# Swaps in a nanobody against a HicA family toxin

Target, a bacterial addiction module toxin of the HicA family: MKMISGKALCKILERNGWKLKRITGSHHIYTKEGVDAILCVPVYSNRDLPKGTLKSIMKDAELTEKDLEQ

Starting nanobody, numbered sequentially along its chain: DVQLVESGGGLVQPGGSLRLSCAASGRTVSDLTTGWFRQAPGKEREFVVAILRNGIALDAVSLEGRFTISRDNAKNTVYLQINSLRPEDTAVYYCASTDDGGGGSVRPLRGEYYWGQGTLVTVSS

Backbone model:
């Protein structure tokens, strides 16, 4: 699985209809109307997300590995 | 297994404050996402707030910041501070925990939770 930064994941989420609701420290909070999830994306410059964190967010955001490549 | 016991509910006046406690046993609370739900009479259970394993709180957008969650790892307890109480806050408040996901999200409706028994908060003038 290709690893990405929290910053890159935020852009992917926004392209997929997720709205940034709040930033708490380094954490960006996203929601999407009609989707039962509230996402917490850690953003540390261009540092890649931990693998477990990325997998969990993708599952709840209904993203595939293909979505990360765009 | 985790077992959750809520306490601190009661009768309060509008504008008042209340702190609910959720004592956890069987599991370390810092290894879980733990949150609070509420169910008013005749309504569906609704998400209030959760604290992720990393300590970040995720709240329901409509609550206007009146609900604050905190976690005391030494006491294995999660707290809900409710300020500026309104009659519409009257509900049974449930503590719930999940080890589902990687700790970067919460799913209020479809998440698989361990549930407490609930504690009643009544707000009346």
């Amino acid at each position: 699985m290709k690893m990405i930064s929290g910053k890159a994941l935020c852009k992917i989420l926004e392209r997929n209809g997720w709205k940034l609701k709040r930033i708490t420290g380094s954490h960006h909070i996203y929601t999407k109307e009609g989707v039962d999830a509230i996402l917490c994306v850690p953003v540390y410059s261009n540092r890649d997300l931990p693998k477990g964190t990325l997998k969990s967010i993708m599952k709840d955001a209904e993203l595939t590995e293909k979505d990360l490549e765009q | 297994d985790v077992q959750l016991v809520e306490s601190g509910g009661g009768l309060v006046q509008p504008g008042g404050s209340l702190r609910l406690s959720c004592a956890a046993s069987g599991r370390t609370v810092s290894d879980l996402t733990t949150g609070w739900f509420r169910q008013a009479p005749g309504k569906e259970r609704e998400f209030v707030v959760a604290i992720l394993r990393n300590g970040i709180a995720l709240d329901a957008v409509s609550l206007e910041g009146r609900f604050t969650i905190s976690r005391d790892n030494a006491k294995n307890t999660v707290y809900l501070q409710i300020n500026s109480l309104r009659p519409e806050d009257t509900a049974v408040y449930y503590c719930a925990s999940t080890d589902d996901g990687g700790g970067g999200s919460v799913r209020p409706l479809r998440g698989e939770y361990y549930w407490g028994q609930g504690t009643l908060v009544t707000v009346s003038s």

All structures and binding effects here are predicted by computation rather than measured.

1. In the binder's CDR3, Gly102 hydrogen-bonds to target Ser56, while Val106 pairs backbones with target Ile38 and rests against it. Does swapping Gly102 to Asn and Val106 to Ile weaken predicted binding relative to the template, the best design so far? No, it is about the same. Asn102 only grazes target Gly52 and Ser56, but Ile106 preserves valine's contacts.

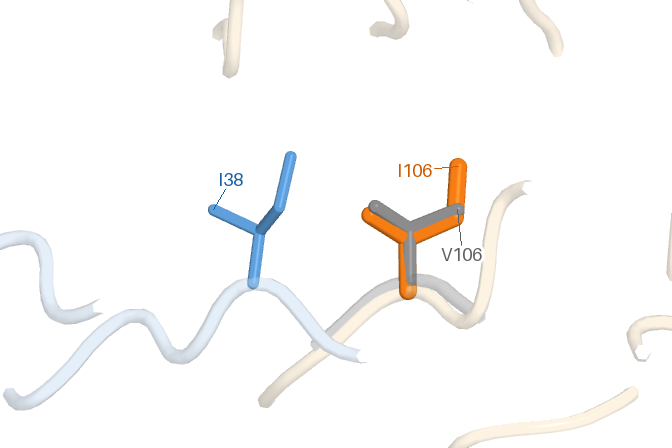
Val106 to Ile beside target Ile38, with the old side chain gray, the new one orange and target residues blue. These views use one predicted model apiece and draw its polar contacts as dashes; only those that persist from model to model count as bonds in the text.

2. The binder's Ile56, in CDR2, lies against target His27 and Cys40; its Leu109, in CDR3, touches and backbone-bonds to target Asp36. Is a variant with Ile56 to Val and Leu109 to Met predicted to bind better or worse? Neither, so the template stays. Both replacements are hydrophobic and keep the same partners.

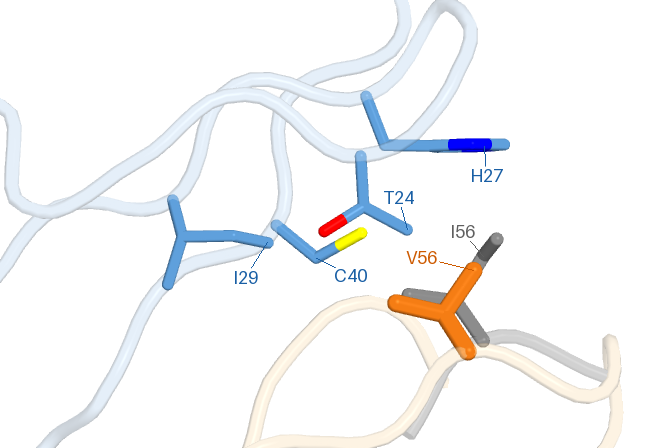
Ile56 to Val, with target Thr24, His27, Ile29 and Cys40.

3. Would Asn54 to Phe and Val106 to Trp help or hurt, given that these binder residues hydrogen-bond to target His27 and Ile38, respectively? Neither, really, in the prediction. Phe54 finds no lasting partner, suggesting that the His27 bond is dispensable. Trp106 retains the backbone pairing and packing despite its bulk.

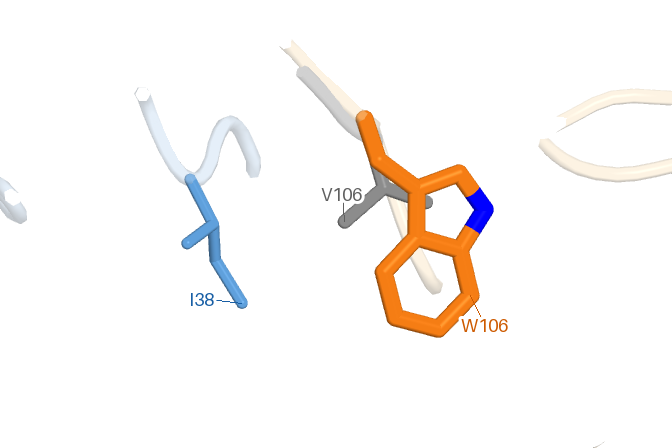
Val106 to Trp beside target Ile38.

4. Binder Ile56 contacts target His27 and Cys40, while Arg107, in CDR3, salt-bridges to target Asp60 and touches Asp36 and Ala37. Is the variant with Ile56 to Trp and Arg107 to Tyr expected to bind less well? Yes, less well. No reliable bound arrangement emerges, so crowding at 56 and the lost charge at 107 are only possible explanations.

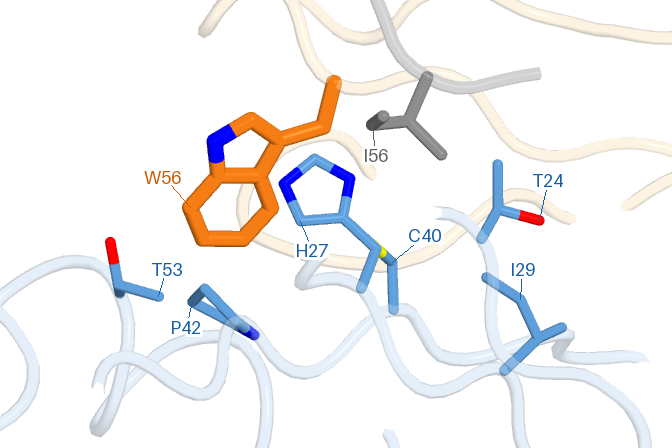
Ile56 to Trp, with target residues including His27, Ile29 and Cys40.

5. Binder Ala57 in CDR2 and Arg110 in CDR3 form backbone hydrogen bonds to target Arg22 and Asp36, respectively. For someone weighing an order, does Ala57 to Lys with Arg110 to Asn look better or worse? Predicted binding is about the same. Lys57 loses steady contact, while Asn110 keeps its backbone bond and adds hydrogen bonding and packing with Asp36. These changes may offset each other.

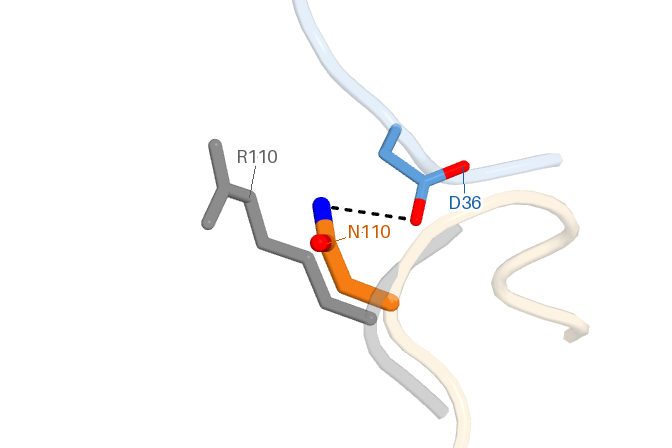
Arg110 to Asn beside target Asp36.

6. In CDR3, Gly104 pairs backbones with target Cys40, and Leu109 meets target Asp36. Would Gly104 to Ser and Leu109 to Tyr help or hurt? They help predicted binding greatly, and this variant becomes the template. Ser104 keeps the pairing and reaches Ile57 on the target's helix, perhaps filling space that glycine leaves empty. Tyr109 keeps leucine's contacts, and binder Arg110 now leans on Asp36 too. Neither swap can be credited alone.

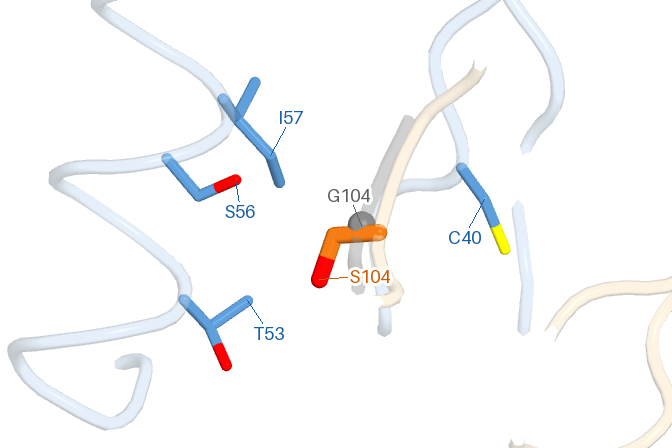
Gly104 to Ser, with target Cys40, Thr53, Ser56 and Ile57.

7. The binder's Asp59, in CDR2, forms a salt bridge with target Arg22. Does Asp59 to Trp lower predicted binding? No, it holds about level, and the template is unchanged. Trp59 lies against Arg22 instead. Aromatic rings associate well with arginine, which may make up for the lost charge pair.

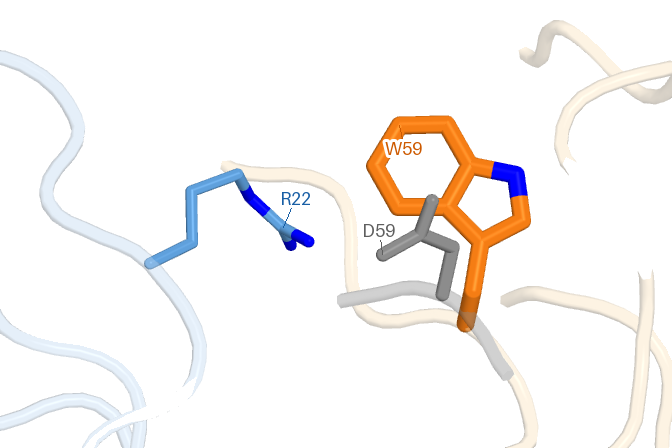
Asp59 to Trp beside target Arg22.

8. In the template's CDR3, Gly101 backbone-bonds to target Ser56, and Arg110 holds target Asp36. If I order Gly101 to Tyr with Arg110 to Lys, should I expect better or worse binding? Worse; predicted binding drops. Lys110 keeps arginine's contacts, but Tyr101 loses the Ser56 bond and only brushes target Asp60. The loop may need glycine's flexibility here, though the swaps are not separated.

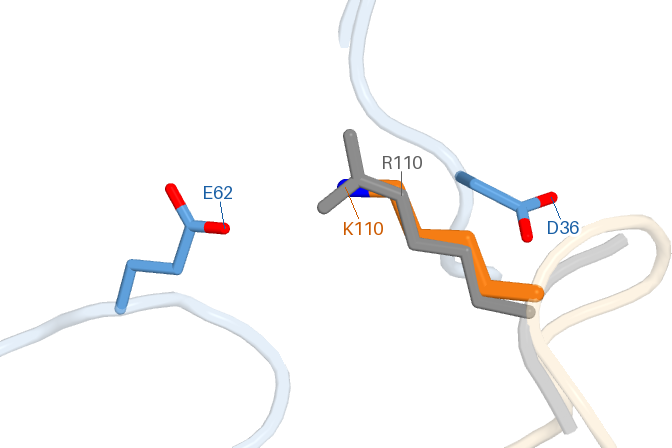
Arg110 to Lys, with target Asp36 and Glu62.

9. Binder Gly103 has no steady partner, while neighboring Ser104 contacts target Cys40 and Ile57. Would Gly103 to Glu and Ser104 to Trp help or hurt? They help in the prediction, giving a new template. Trp104 keeps the backbone pairing, spreads across target Cys40, Pro42, Thr53 and Ile57, and hydrogen-bonds to Thr53. Glu103 just skims target Ser56. Filling the space between the target's strand and helix plausibly outweighs contacts lost at binder Leu52, Ala57 and Gly101, though Glu103 may contribute.

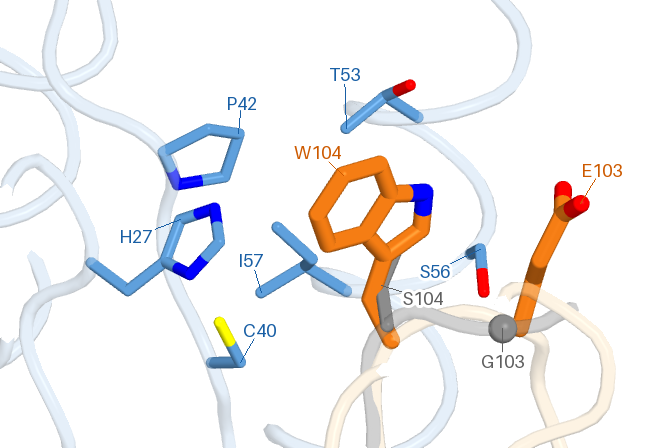
Gly103 to Glu and Ser104 to Trp, with target Cys40, Pro42, Thr53, Ser56 and Ile57.

10. Ser105, in CDR3, sits against target Leu39 and Asp60 and hydrogen-bonds to the latter. Is the Ser105 to Lys variant predicted to bind less well? Yes, far less well. Lys105 makes a salt bridge with Asp60, but binder Arg107 loses touch with target Ala37. A long, charged side chain may be too costly to fit where serine sits.

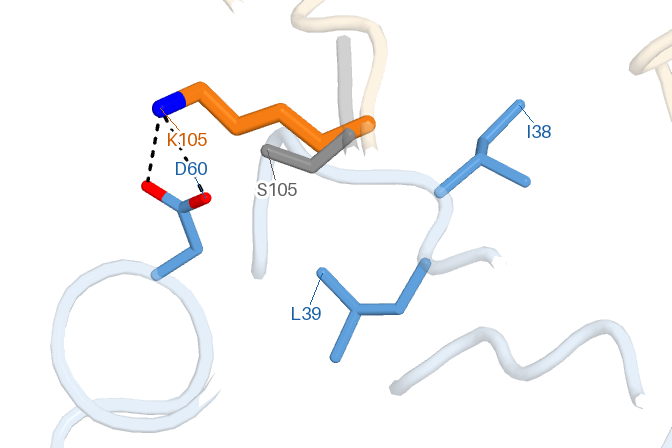
Ser105 to Lys, with target Ile38, Leu39 and Asp60.

11. Binder Leu58, in CDR2, rests on target Ile38, and Arg110 on target Asp36. Is Leu58 to Ile with Arg110 to Tyr a better or worse prospect? Neither; predicted binding is similar, and the template stands. Ile58 keeps Ile38 and adds target Cys40. Tyr110 retains the Asp36 contacts, suggesting that backbone matters more than side chain there.

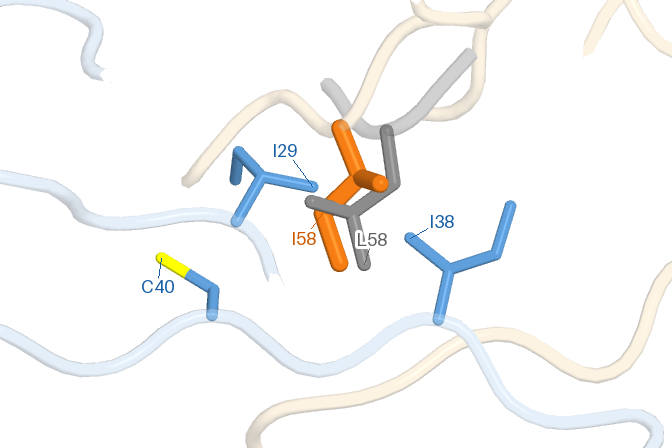
Leu58 to Ile, with target Ile29, Ile38 and Cys40.

12. Binder Trp104 spans target Cys40, Pro42, Thr53 and Ile57, while Val106 lies on target Ile38. Would Trp104 to Ile and Val106 to Leu help or hurt? They hurt predicted binding badly. Both backbone pairings survive, but Ile104 cannot supply the hydrogen bond to Thr53, and Leu106 no longer packs against Ile38. Either loss could matter.

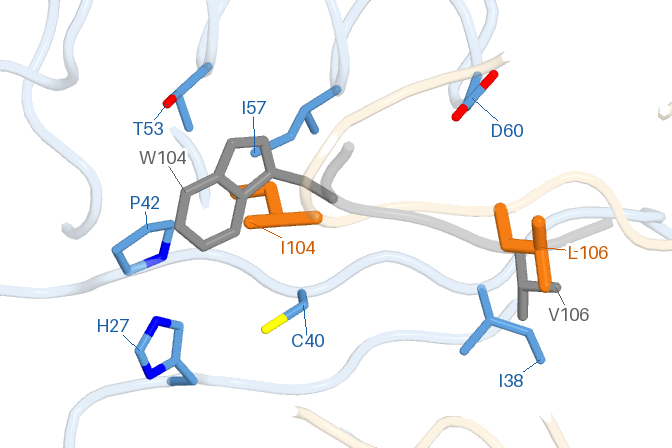
Trp104 to Ile and Val106 to Leu, with target residues including Ile38, Cys40, Thr53 and Ile57.

13. Tyr113, late in CDR3, makes no lasting contact with the target. Does Tyr113 to Trp weaken predicted binding? No, it improves it, and this variant becomes the template. Trp113 has no steady target partner either, so the contacts do not explain the gain.

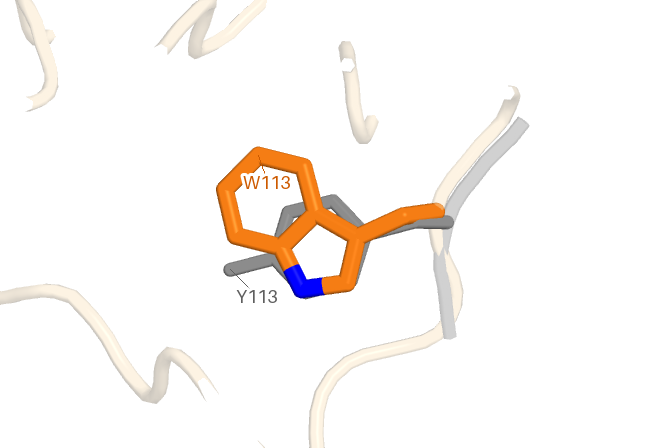
Tyr113 to Trp, with no target residue near enough to draw.

14. Binder Trp104 hydrogen-bonds to target Thr53 and reaches Ile57, while Arg107 salt-bridges to target Asp60. Before ordering Trp104 to Leu with Arg107 to Asn, should I expect better or worse binding? Far worse, by prediction. Leu104 loses the Thr53 bond and the Ile57 contact, and Asn107 touches only target Ala37. Binder Arg110 takes over the salt bridge, but it and Tyr109 lose their backbone bonds to target Asp36. Both swaps may loosen the loop.

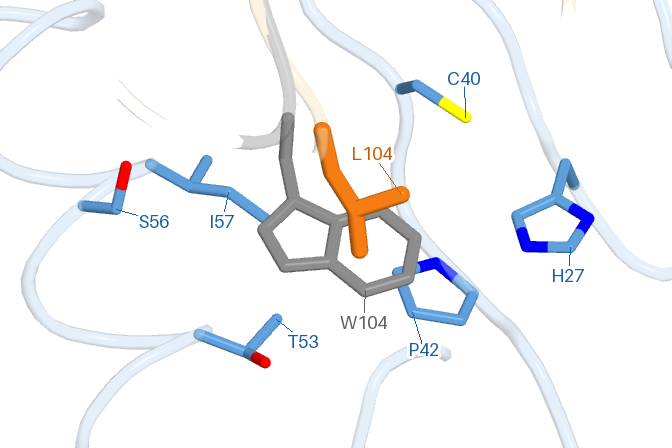
Trp104 to Leu, with target residues including Cys40, Pro42, Thr53 and Ile57.

15. Binder Leu58 now covers target Ile29 and Ile38. Would Leu58 to Gly help or hurt? It hurts predicted binding severely. Gly58 scarcely reaches Ile38, the binder shifts, and its Asp59 loses the salt bridge with target Arg22. Leucine probably anchors CDR2 on this hydrophobic patch.

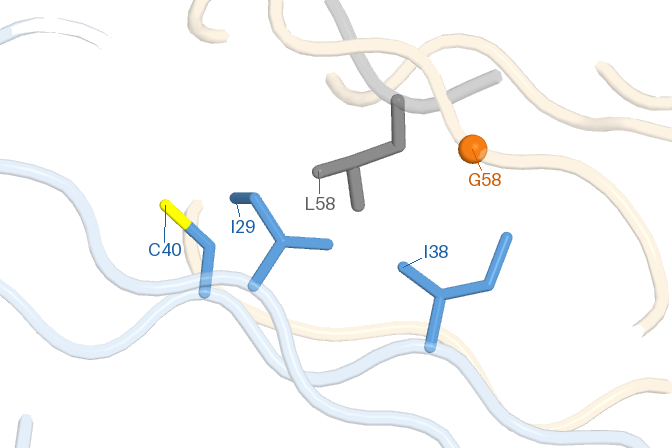
Leu58 to Gly, with target Ile29, Ile38 and Cys40.

16. Binder Tyr109 touches and backbone-bonds to target Asp36. Is the Tyr109 to Trp variant expected to bind less well? No, about as well, so the template stays. Trp109 keeps both interactions, although binder Arg110 stops packing against Asp36. The larger ring appears to add nothing.

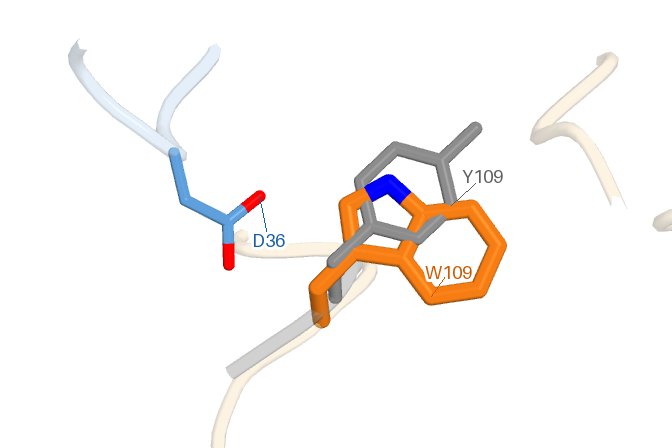
Tyr109 to Trp beside target Asp36.

The best design is variant 13, which carries Gly103 to Glu, Gly104 to Trp, Leu109 to Tyr and Tyr113 to Trp and is predicted to bind far better than the start.

Its sequence: DVQLVESGGGLVQPGGSLRLSCAASGRTVSDLTTGWFRQAPGKEREFVVAILRNGIALDAVSLEGRFTISRDNAKNTVYLQINSLRPEDTAVYYCASTDDGGEWSVRPYRGEWYWGQGTLVTVSS

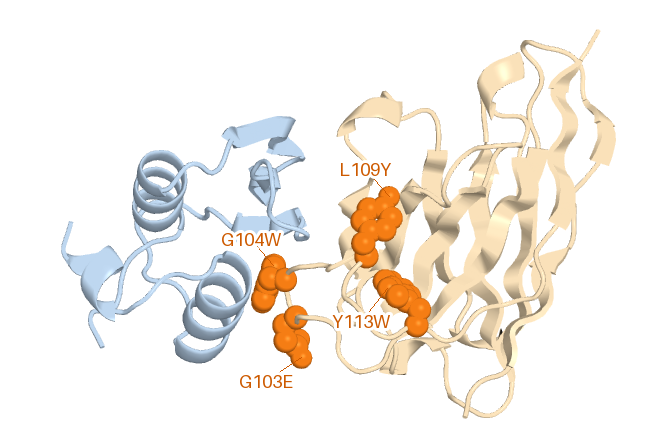
The final complex, with the target pale blue, the binder pale orange and the changed side chains as orange spheres.

The predictions favor a CDR3 that pairs its backbone with the target's Ile38–Cys40 strand through binder positions 104 and 106, and holds target Asp36 through the backbones of 109 and 110. They favor tryptophan at 104, reaching target Thr53 and Ile57, small polar serine at 105, and arginine at 107 opposite target Asp60. Position 106 suits hydrophobic side chains that stay against Ile38. In CDR2, 58 needs a hydrophobic residue such as leucine or isoleucine, while 56 accepts isoleucine or valine and 59 aspartate or tryptophan. Tyrosine and tryptophan fare alike at 109, and tryptophan at 113 helps for unclear reasons.

The clearest things to avoid are lysine at 105 and glycine at 58. Aliphatic residues at 104, leucine at 106, replacements of Arg107, tryptophan at 56, tyrosine at 101 and lysine at 110 also appear in variants predicted to bind worse, though always alongside another swap.